# Shaping an antibody against the surface loops of ferredoxin

An isoleucine in a surface loop of ferredoxin, a small electron-transfer protein, marked this binding site, offering a bulky hydrophobic side chain amid glycines and alanines. The binder was an antibody Fv. All structures and binding effects described here were predicted by computation, and none was measured in an experiment.

Ferredoxin target: MATYKIIYDREACIGAGVCAAVADKVWVMNDDGKADLVGGKEENGKWVREIDESELEANKQAAEGCPAVVIEIVNKDTDEKVFPK

Starting antibody: VH: QVQLVQSGAEVKKPGSSVKVSCKASGGSLRDYLIGWVRQAPGQGLEWVGSVYFGIERANYARKFQGRVTITADKSSNIAYMELTSLRFEDTAVYYCARINYIQGPPPFPLASFFLDVWGQGTTVTVSS VL: QSALTQPPSASGSPGQSVTISCTGTYNDFGDLIFVSWYQQHAGKVPKLMIFEDSKRPSGVPDRFSGSKSGNTASLTVSGLQAEDEADYYCSSVPYPRFSFVFGGGTKLTVL

Predicted complex (target, then binder):
Amino acid sequence: MATYKIIYDREACIGAGVCAAVADKVWVMNDDGKADLVGGKEENGKWVREIDESELEANKQAAEGCPAVVIEIVNKDTDEKVFPK
Amino acid sequence: QVQLVQSGAEVKKPGSSVKVSCKASGGSLRDYLIGWVRQAPGQGLEWVGSVYFGIERANYARKFQGRVTITADKSSNIAYMELTSLRFEDTAVYYCARINYIQGPPPFPLASFFLDVWGQGTTVTVSS
Amino acid sequence: QSALTQPPSASGSPGQSVTISCTGTYNDFGDLIFVSWYQQHAGKVPKLMIFEDSKRPSGVPDRFSGSKSGNTASLTVSGLQAEDEADYYCSSVPYPRFSFVFGGGTKLTVL
Repeated sequence: MATYKIIYDREACIGAGVCAAVADKVWVMNDDGKADLVGGKEENGKWVREIDESELEANKQAAEGCPAVVIEIVNKDTDEKVFPK
Repeated sequence: QVQLVQSGAEVKKPGSSVKVSCKASGGSLRDYLIGWVRQAPGQGLEWVGSVYFGIERANYARKFQGRVTITADKSSNIAYMELTSLRFEDTAVYYCARINYIQGPPPFPLASFFLDVWGQGTTVTVSS
Repeated sequence: QSALTQPPSASGSPGQSVTISCTGTYNDFGDLIFVSWYQQHAGKVPKLMIFEDSKRPSGVPDRFSGSKSGNTASLTVSGLQAEDEADYYCSSVPYPRFSFVFGGGTKLTVL
């Protein structure tokens, strides 16, 4: 089963809330108005988490719905960028 | 008070490119989302895309993907929209506008987005 | 994404009320998707009249009101005045892609 990596720039988040609305297993809104990547680890100033293929479509929608473009998704097996293209 | 001032009118030939600028002033410019909307003569409003000054990243309407490049230079507070491979149908007034938003109340996190400040428009005429 | 559907024209006499509809798919106007309305006088830039379905920016008179029910948003102009003669556009930002979608516009004529 393919594994994907989410890379999230929390510092740049504007609090649009799309991610938590479409992928609530992976995203929640924090009291400071920014999204948290549930189970994410901070790496080099960004938040990183793995997801499997069952979560991919919801997280693509989260990434596509963000006007600030703070969510990237990479296929871990191929290193191909799923979003942004 | 936020203001958006655009570059002047352009006359271009088919197949060429145009780059329109939008200078933002007032308010906090690090948080600016700037959108681009065009209006052909006698026609309605059409979304082109947007850029977030905070990390200088752009989002594009599907129709314009591949022909438009939208950028922001946060050091100068200027957003740019460049449209390539111009056609007669690209004749329009191109507006920049600030995308404002209001976060939804918990537990409904969705923000409301709207265009509350508009530039004066830049007329682009494509003619041979 | 589907275009938002507005009547191409509407009209009323001074002092009357006129309602302009804006109909989308459920992806455009679900309970979680907000509508905004823009006024554009001939030769002028658009102006925000309504945001978040029914809220007015400062400086917009309260005779302009908005509502949304199901897949239809409505802009109502009461106490119609000559200066209300303009084009009116509805807009939303549907899921999943961040993109403003506009209605085709309604030309409001004051008789």

HC and LC denote the antibody's heavy and light chains, each numbered sequentially.

Initially, HC L33, Y52 and Y101 surrounded that isoleucine, target I14. CDR-H3 followed the target from I14 to A21, while CDR-H2 and CDR-L3 met the region around target P67.

## 1. HC Y101K

Variant HC Y101K sharply decreased predicted affinity relative to the starting design. The CDR-H3 tyrosine had packed against target I14 and hydrogen-bonded to its backbone. With lysine, no reliable binding arrangement emerged. A flexible, charged chain was probably a poor substitute for a broad ring beside isoleucine, and tyrosine stayed.

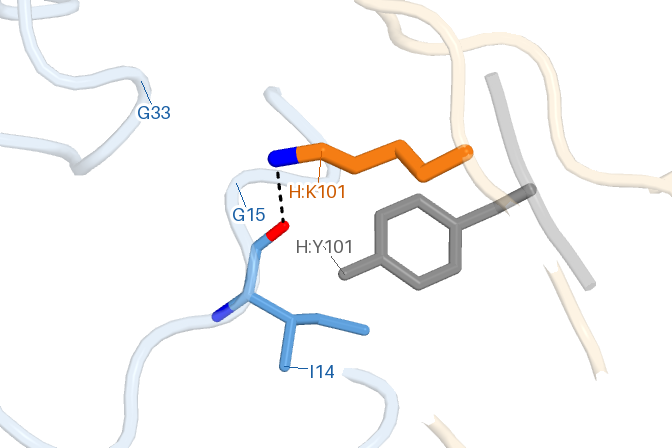
HC Y101K is shown with the old side chain in gray, the new one in orange and target I14, G15 and G33 in blue. In every panel, a dashed line is a polar contact in that particular model; a bond that most other predictions lack is treated as absent in the text.

## 2. HC N59P

As a variant of the starting design, HC N59P was predicted to be a much weaker binder. This CDR-H2 asparagine had only grazed target E64, C66, P67 and V69, yet the mutant could not be placed confidently. Proline restricts the backbone and lacks an amide hydrogen, so it may have distorted the local fold. The mutation was dropped.

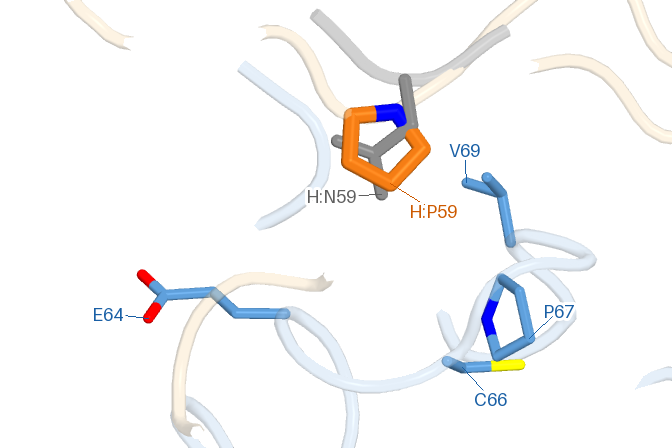
HC N59P is shown near target E64, C66, P67 and V69.

## 3. HC L33F + HC I55L

For HC L33F + HC I55L, the predicted outcome was a loss of affinity. Like the residues they replaced, the CDR-H1 phenylalanine lay against target I14 and P67, and the CDR-H2 leucine against A12. Nearby, HC Y52 lost its packing and hydrogen bond with target A12, and HC Y101 its hydrogen bond to the I14 backbone. The new shapes may have fitted less well, but neither could be blamed individually. Both were discarded.

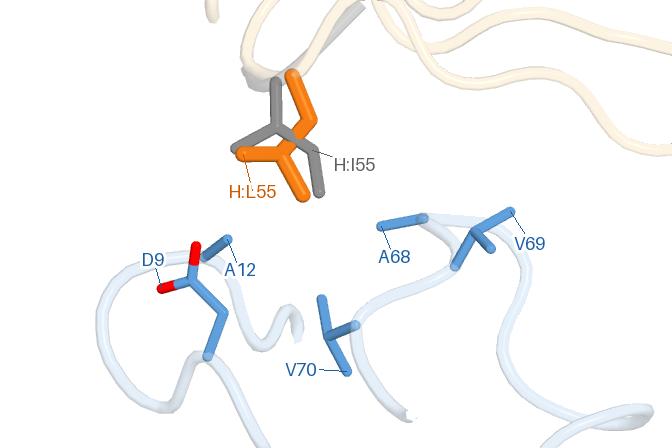
HC I55L is shown with target D9, A12, A68, V69 and V70.

## 4. HC Y52R

With HC Y52R, computed affinity fell far below that of the starting design. The CDR-H2 tyrosine had rested against target A12, I14 and A68 and hydrogen-bonded to the A12 backbone. Arginine yielded no dependable complex, plausibly because those nonpolar side chains offered nothing to offset its charge. Tyrosine was retained.

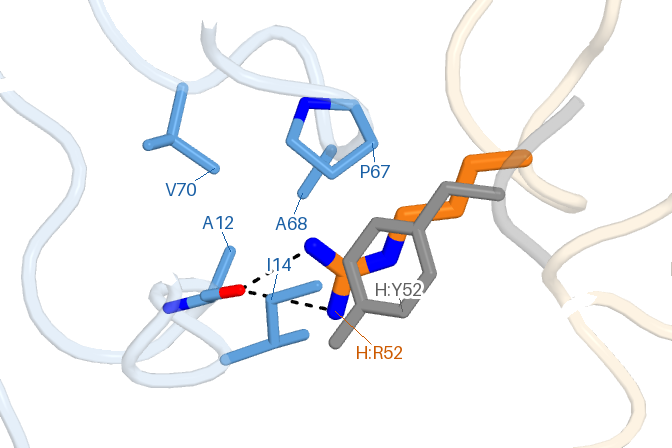
HC Y52R appears among target A12, I14, P67, A68 and V70.

## 5. HC R57V + LC F98S

HC R57V + LC F98S was modelled as a far weaker binder than the starting design. In CDR-H2, the arginine had formed a salt bridge with target E72, packed against V69 and hydrogen-bonded to its backbone, although it lay near the like-charged K46. The CDR-L3 phenylalanine had covered target G65 and P67, with a backbone hydrogen bond to E64. The variant's placement was uncertain, and it was rejected. Losing the ring may have mattered, but the effects were not separated.

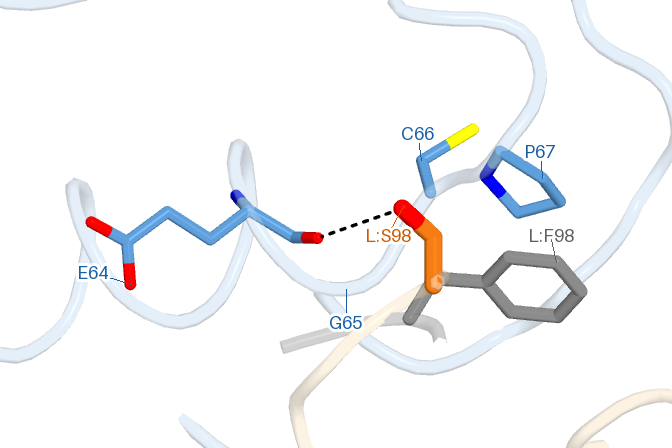
LC F98S is shown beside target E64, G65, C66 and P67.

## 6. HC Y52I + LC P96R

The prediction for HC Y52I + LC P96R was a large loss of affinity. Isoleucine removed the ring and hydroxyl beside target A12, I14 and A68. Arginine replaced a CDR-L3 proline that had contacted target Q61 and shared a backbone hydrogen bond with G65. No trustworthy structure resulted, leaving lost aromatic packing and lost loop rigidity as possible causes. Neither mutation was kept.

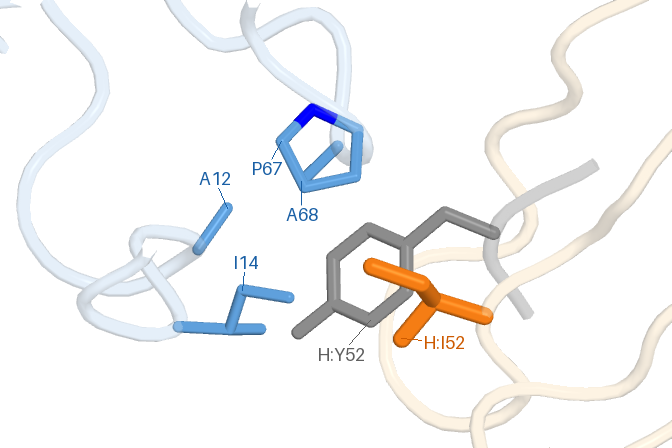
HC Y52I is shown with target A12, I14, P67 and A68.

## 7. HC N59Y

Variant HC N59Y greatly lowered expected affinity relative to the starting design. A large ring replaced the asparagine that had skimmed target E64, C66, P67 and V69, and no convincing complex formed. Together with the proline result, this suggested a position with little tolerance for either bulk or backbone constraint. Asparagine stayed.

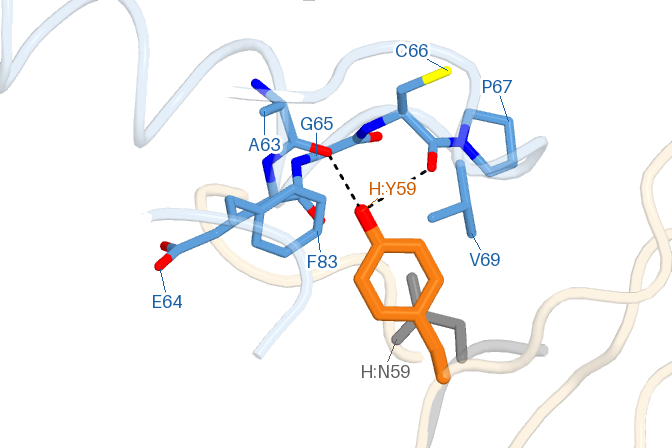
HC N59Y appears with target A63 through P67, V69 and F83.

## 8. HC L33S + LC Y95F

As a variant of the starting design, HC L33S + LC Y95F was predicted to bind much more weakly. Serine removed the hydrophobic bulk that had met target I14 and P67, while phenylalanine removed the hydroxyl from the CDR-L3 ring beside V18. The new contacts could not be established. Serine was the more drastic chemical change, but its effect was not isolated, and both mutations were dropped.

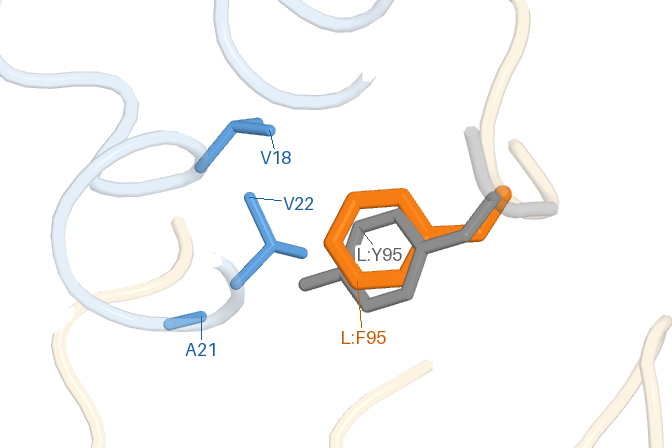
LC Y95F is shown near target V18, A21 and V22.

## 9. HC L33A + LC Y95R

For HC L33A + LC Y95R, the computed outcome was a severe loss of affinity. Again, the antibody found no well-defined placement. Alanine may have left a gap beside target I14 and P67, and arginine may have been ill suited to the nonpolar V18. The starting antibody remained the best design so far.

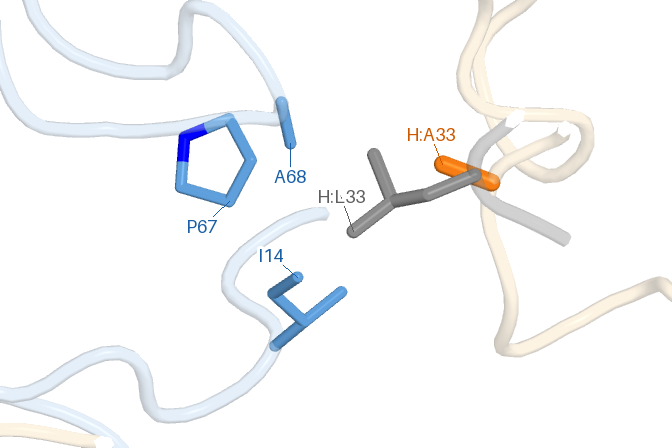
HC L33A is shown beside target I14, P67 and A68.

## 10. HC I55T

Variant HC I55T increased predicted affinity relative to the starting design. Isoleucine had leaned on target A12, whereas threonine hydrogen-bonded to the backbone of A68. Threonine keeps a branched shape but adds a hydroxyl, which probably suited this accessible stretch of backbone.

The gain came although HC Y52 lost its packing and hydrogen bond with target A12, and HC Y101 its hydrogen bond to I14. Variant 3 had shed the same contacts, so their loss alone did not determine the outcome. HC I55T was carried forward.

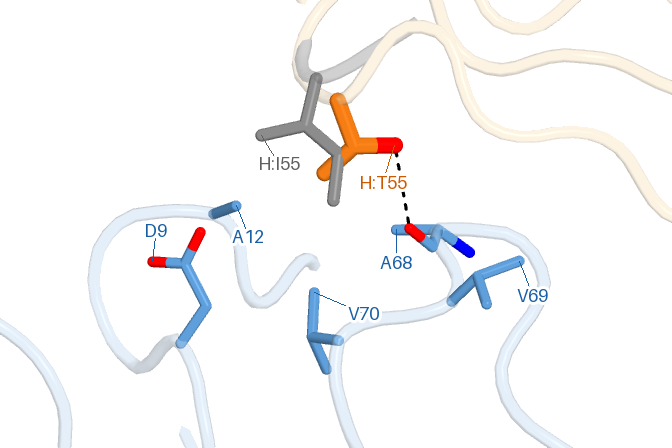
HC I55T appears with target D9, A12, A68, V69 and V70.

## 11. HC G54Y + HC R57M

As a variant of the best design so far, HC G54Y + HC R57M was predicted to be a stronger binder. The CDR-H2 glycine had made no lasting contact, but tyrosine reached target A12. Methionine preserved packing against target V69, giving up the hydrogen bond there and the E72 salt bridge while removing a positive charge near K46. HC Q103 also shifted its packing from target G15 to G33.

Added nonpolar contact and reduced repulsion could both have helped, so the credit belonged to the pair. Both mutations joined HC I55T.

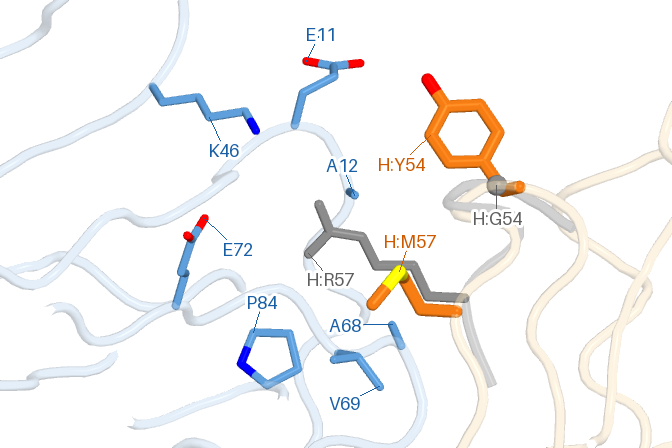
HC G54Y + HC R57M is shown with target residues including A12, K46, V69 and E72.

## 12. HC P106Q + HC P107S

The prediction for HC P106Q + HC P107S was essentially no change in affinity. In CDR-H3, glutamine brushed target M29, N30 and D31 where proline had made no stable contact, while serine lost a faint contact with M29. HC Q103 moved a hydrogen bond from the target G15 backbone to that of I14 and packed against G15, and HC L110 left target G17. These small exchanges apparently balanced out, and the prolines stayed.

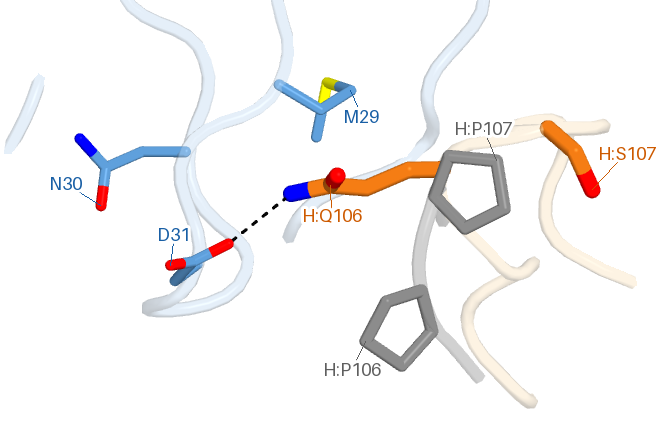
HC P106Q + HC P107S is shown near target M29, N30 and D31.

## 13. LC L32I

With LC L32I, modelled affinity roughly matched that of the best design so far. Neither leucine nor isoleucine at this CDR-L1 position engaged the target consistently, which probably explained the indifference to a change in branching. The mutation was not adopted.

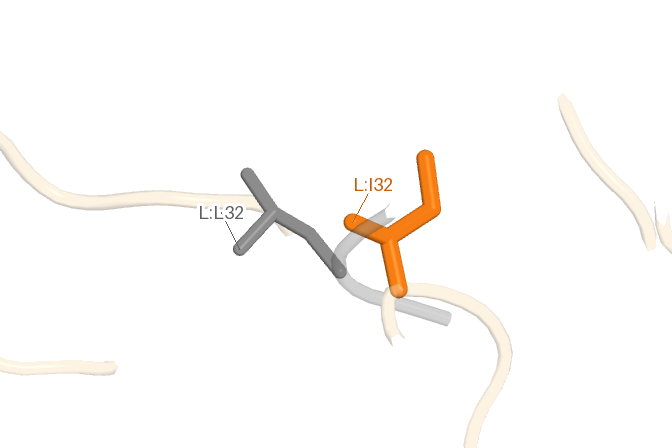
LC L32I is shown with no target residue close enough to draw.

## 14. HC Y101Q + LC Y95N

HC Y101Q + LC Y95N was computed to be a far weaker binder than the best design so far. Glutamine still contacted target I14 and even added a hydrogen bond to its backbone. However, LC Y95 had covered target V18 and V22, whereas asparagine scarcely reached V18. HC Q103 also lost its hydrogen bond to target G15 and its packing against G33. Small amides probably could not replace the rings' nonpolar surface, though each mutation's share was unknown. Both tyrosines stayed.

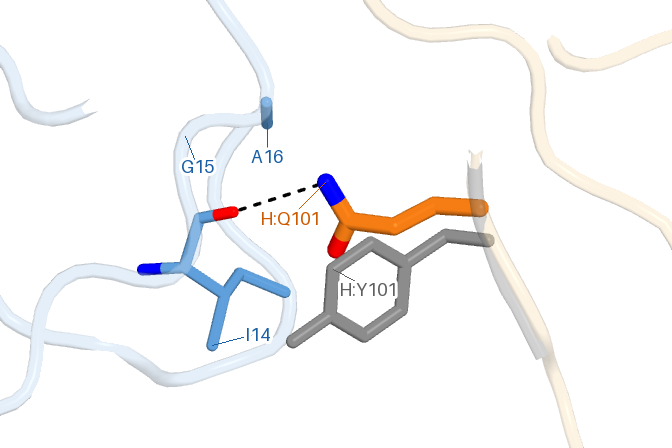
HC Y101Q appears beside target I14, G15 and A16.

## 15. HC Y101K

For HC Y101K, now made alongside the altered CDR-H2, the predicted outcome was again a large loss of affinity. Lysine kept the packing against target I14 and hydrogen-bonded to its backbone, and HC P109 gained contact with target A20. But HC Q103 lost its hydrogen bonds to the target backbone at G15 and G33, along with its G33 packing. Since variant 14 had also disturbed HC Q103, the tyrosine ring may have helped position that neighbour. Lysine was rejected.

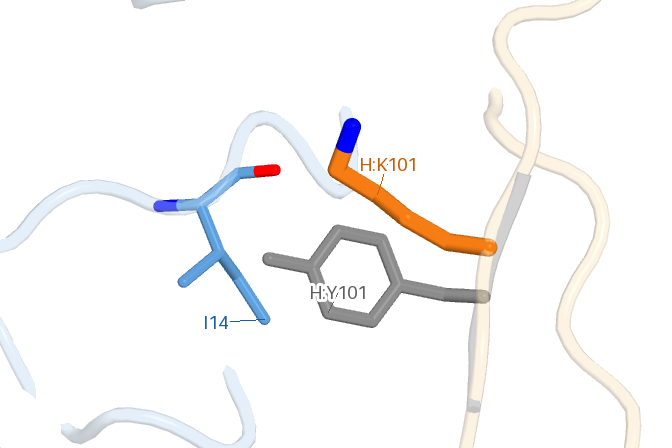
HC Y101K is shown with target I14.

## 16. HC Y54R + LC P96L

Variant HC Y54R + LC P96L sharply decreased predicted affinity relative to the best design so far. Arginine still met target A12, and leucine still met Q61. LC F98 lost its packing against target G65, while HC Y52 regained its A12 contacts and HC Q103 its G15 packing. These contacts did not explain so large a drop. Charge beside a nonpolar residue or a looser CDR-L3 might have contributed, and neither mutation was kept.

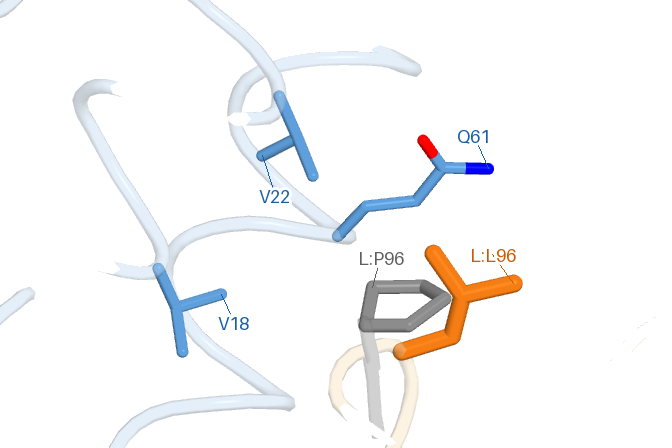
LC P96L is shown with target V18, V22 and Q61.

## 17. HC P107Y

As a variant of the best design so far, HC P107Y was predicted to bind about equally well. Proline had lightly touched target M29, and tyrosine found no steady partner. HC Q103 gained a hydrogen bond to the target I14 backbone, and HC P109 met target A20, while HC L110 lost contact with G17. The unpartnered ring apparently added little and was not retained.

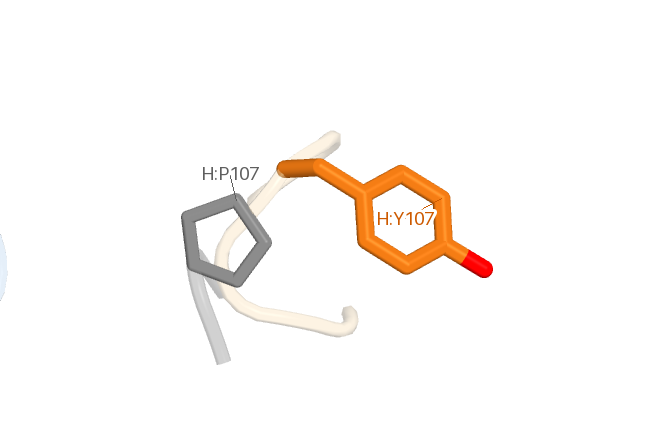
HC P107Y is shown with the old binder laid onto the new pose and no target residue close enough to draw.

## The resulting design and what the target favored

The best design overall was variant 11, carrying HC G54Y + HC I55T + HC R57M. It was predicted to bind far better than the starting antibody, and its interface was modelled with moderate confidence.

Final antibody: VH: QVQLVQSGAEVKKPGSSVKVSCKASGGSLRDYLIGWVRQAPGQGLEWVGSVYFYTEMANYARKFQGRVTITADKSSNIAYMELTSLRFEDTAVYYCARINYIQGPPPFPLASFFLDVWGQGTTVTVSS VL: QSALTQPPSASGSPGQSVTISCTGTYNDFGDLIFVSWYQQHAGKVPKLMIFEDSKRPSGVPDRFSGSKSGNTASLTVSGLQAEDEADYYCSSVPYPRFSFVFGGGTKLTVL

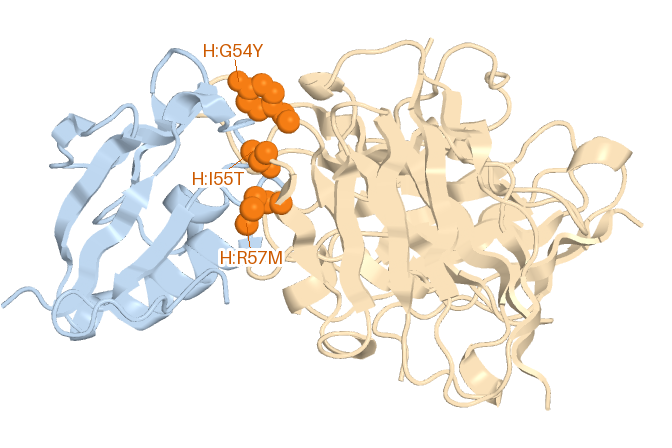
The whole final complex is shown with the target in pale blue, the binder in pale orange and the side chains that differ from the start as orange spheres.

The predictions favored hydrophobic and aromatic cover over target I14 and P67, supplied by HC L33, Y52, Y101 and F113 and by LC F98. The evidence was clearest for the tyrosines HC Y52 and Y101, where single mutations were very costly. HC Q103, HC A111 and LC F98 hydrogen-bonded to the target backbone, HC L110 and LC Y95 covered target V18, and LC P96 met Q61. HC R30 paired with target E11, and HC F108 lay against M29, D31 and G33, although neither was varied.

In CDR-H2, the predictions preferred a small hydroxyl side chain at HC 55 for the target A68 backbone, and the combination of an aromatic at HC 54 over A12 with an uncharged, flexible chain at HC 57 against V69. The changes tried at HC 106, HC 107 and LC 32 made little difference. The predictions argued against positive charge at HC 52 or 101, proline or a bulky ring at HC 59 and, on evidence from paired mutations only, shrinking HC L33 or replacing the rings of LC Y95, P96 and F98.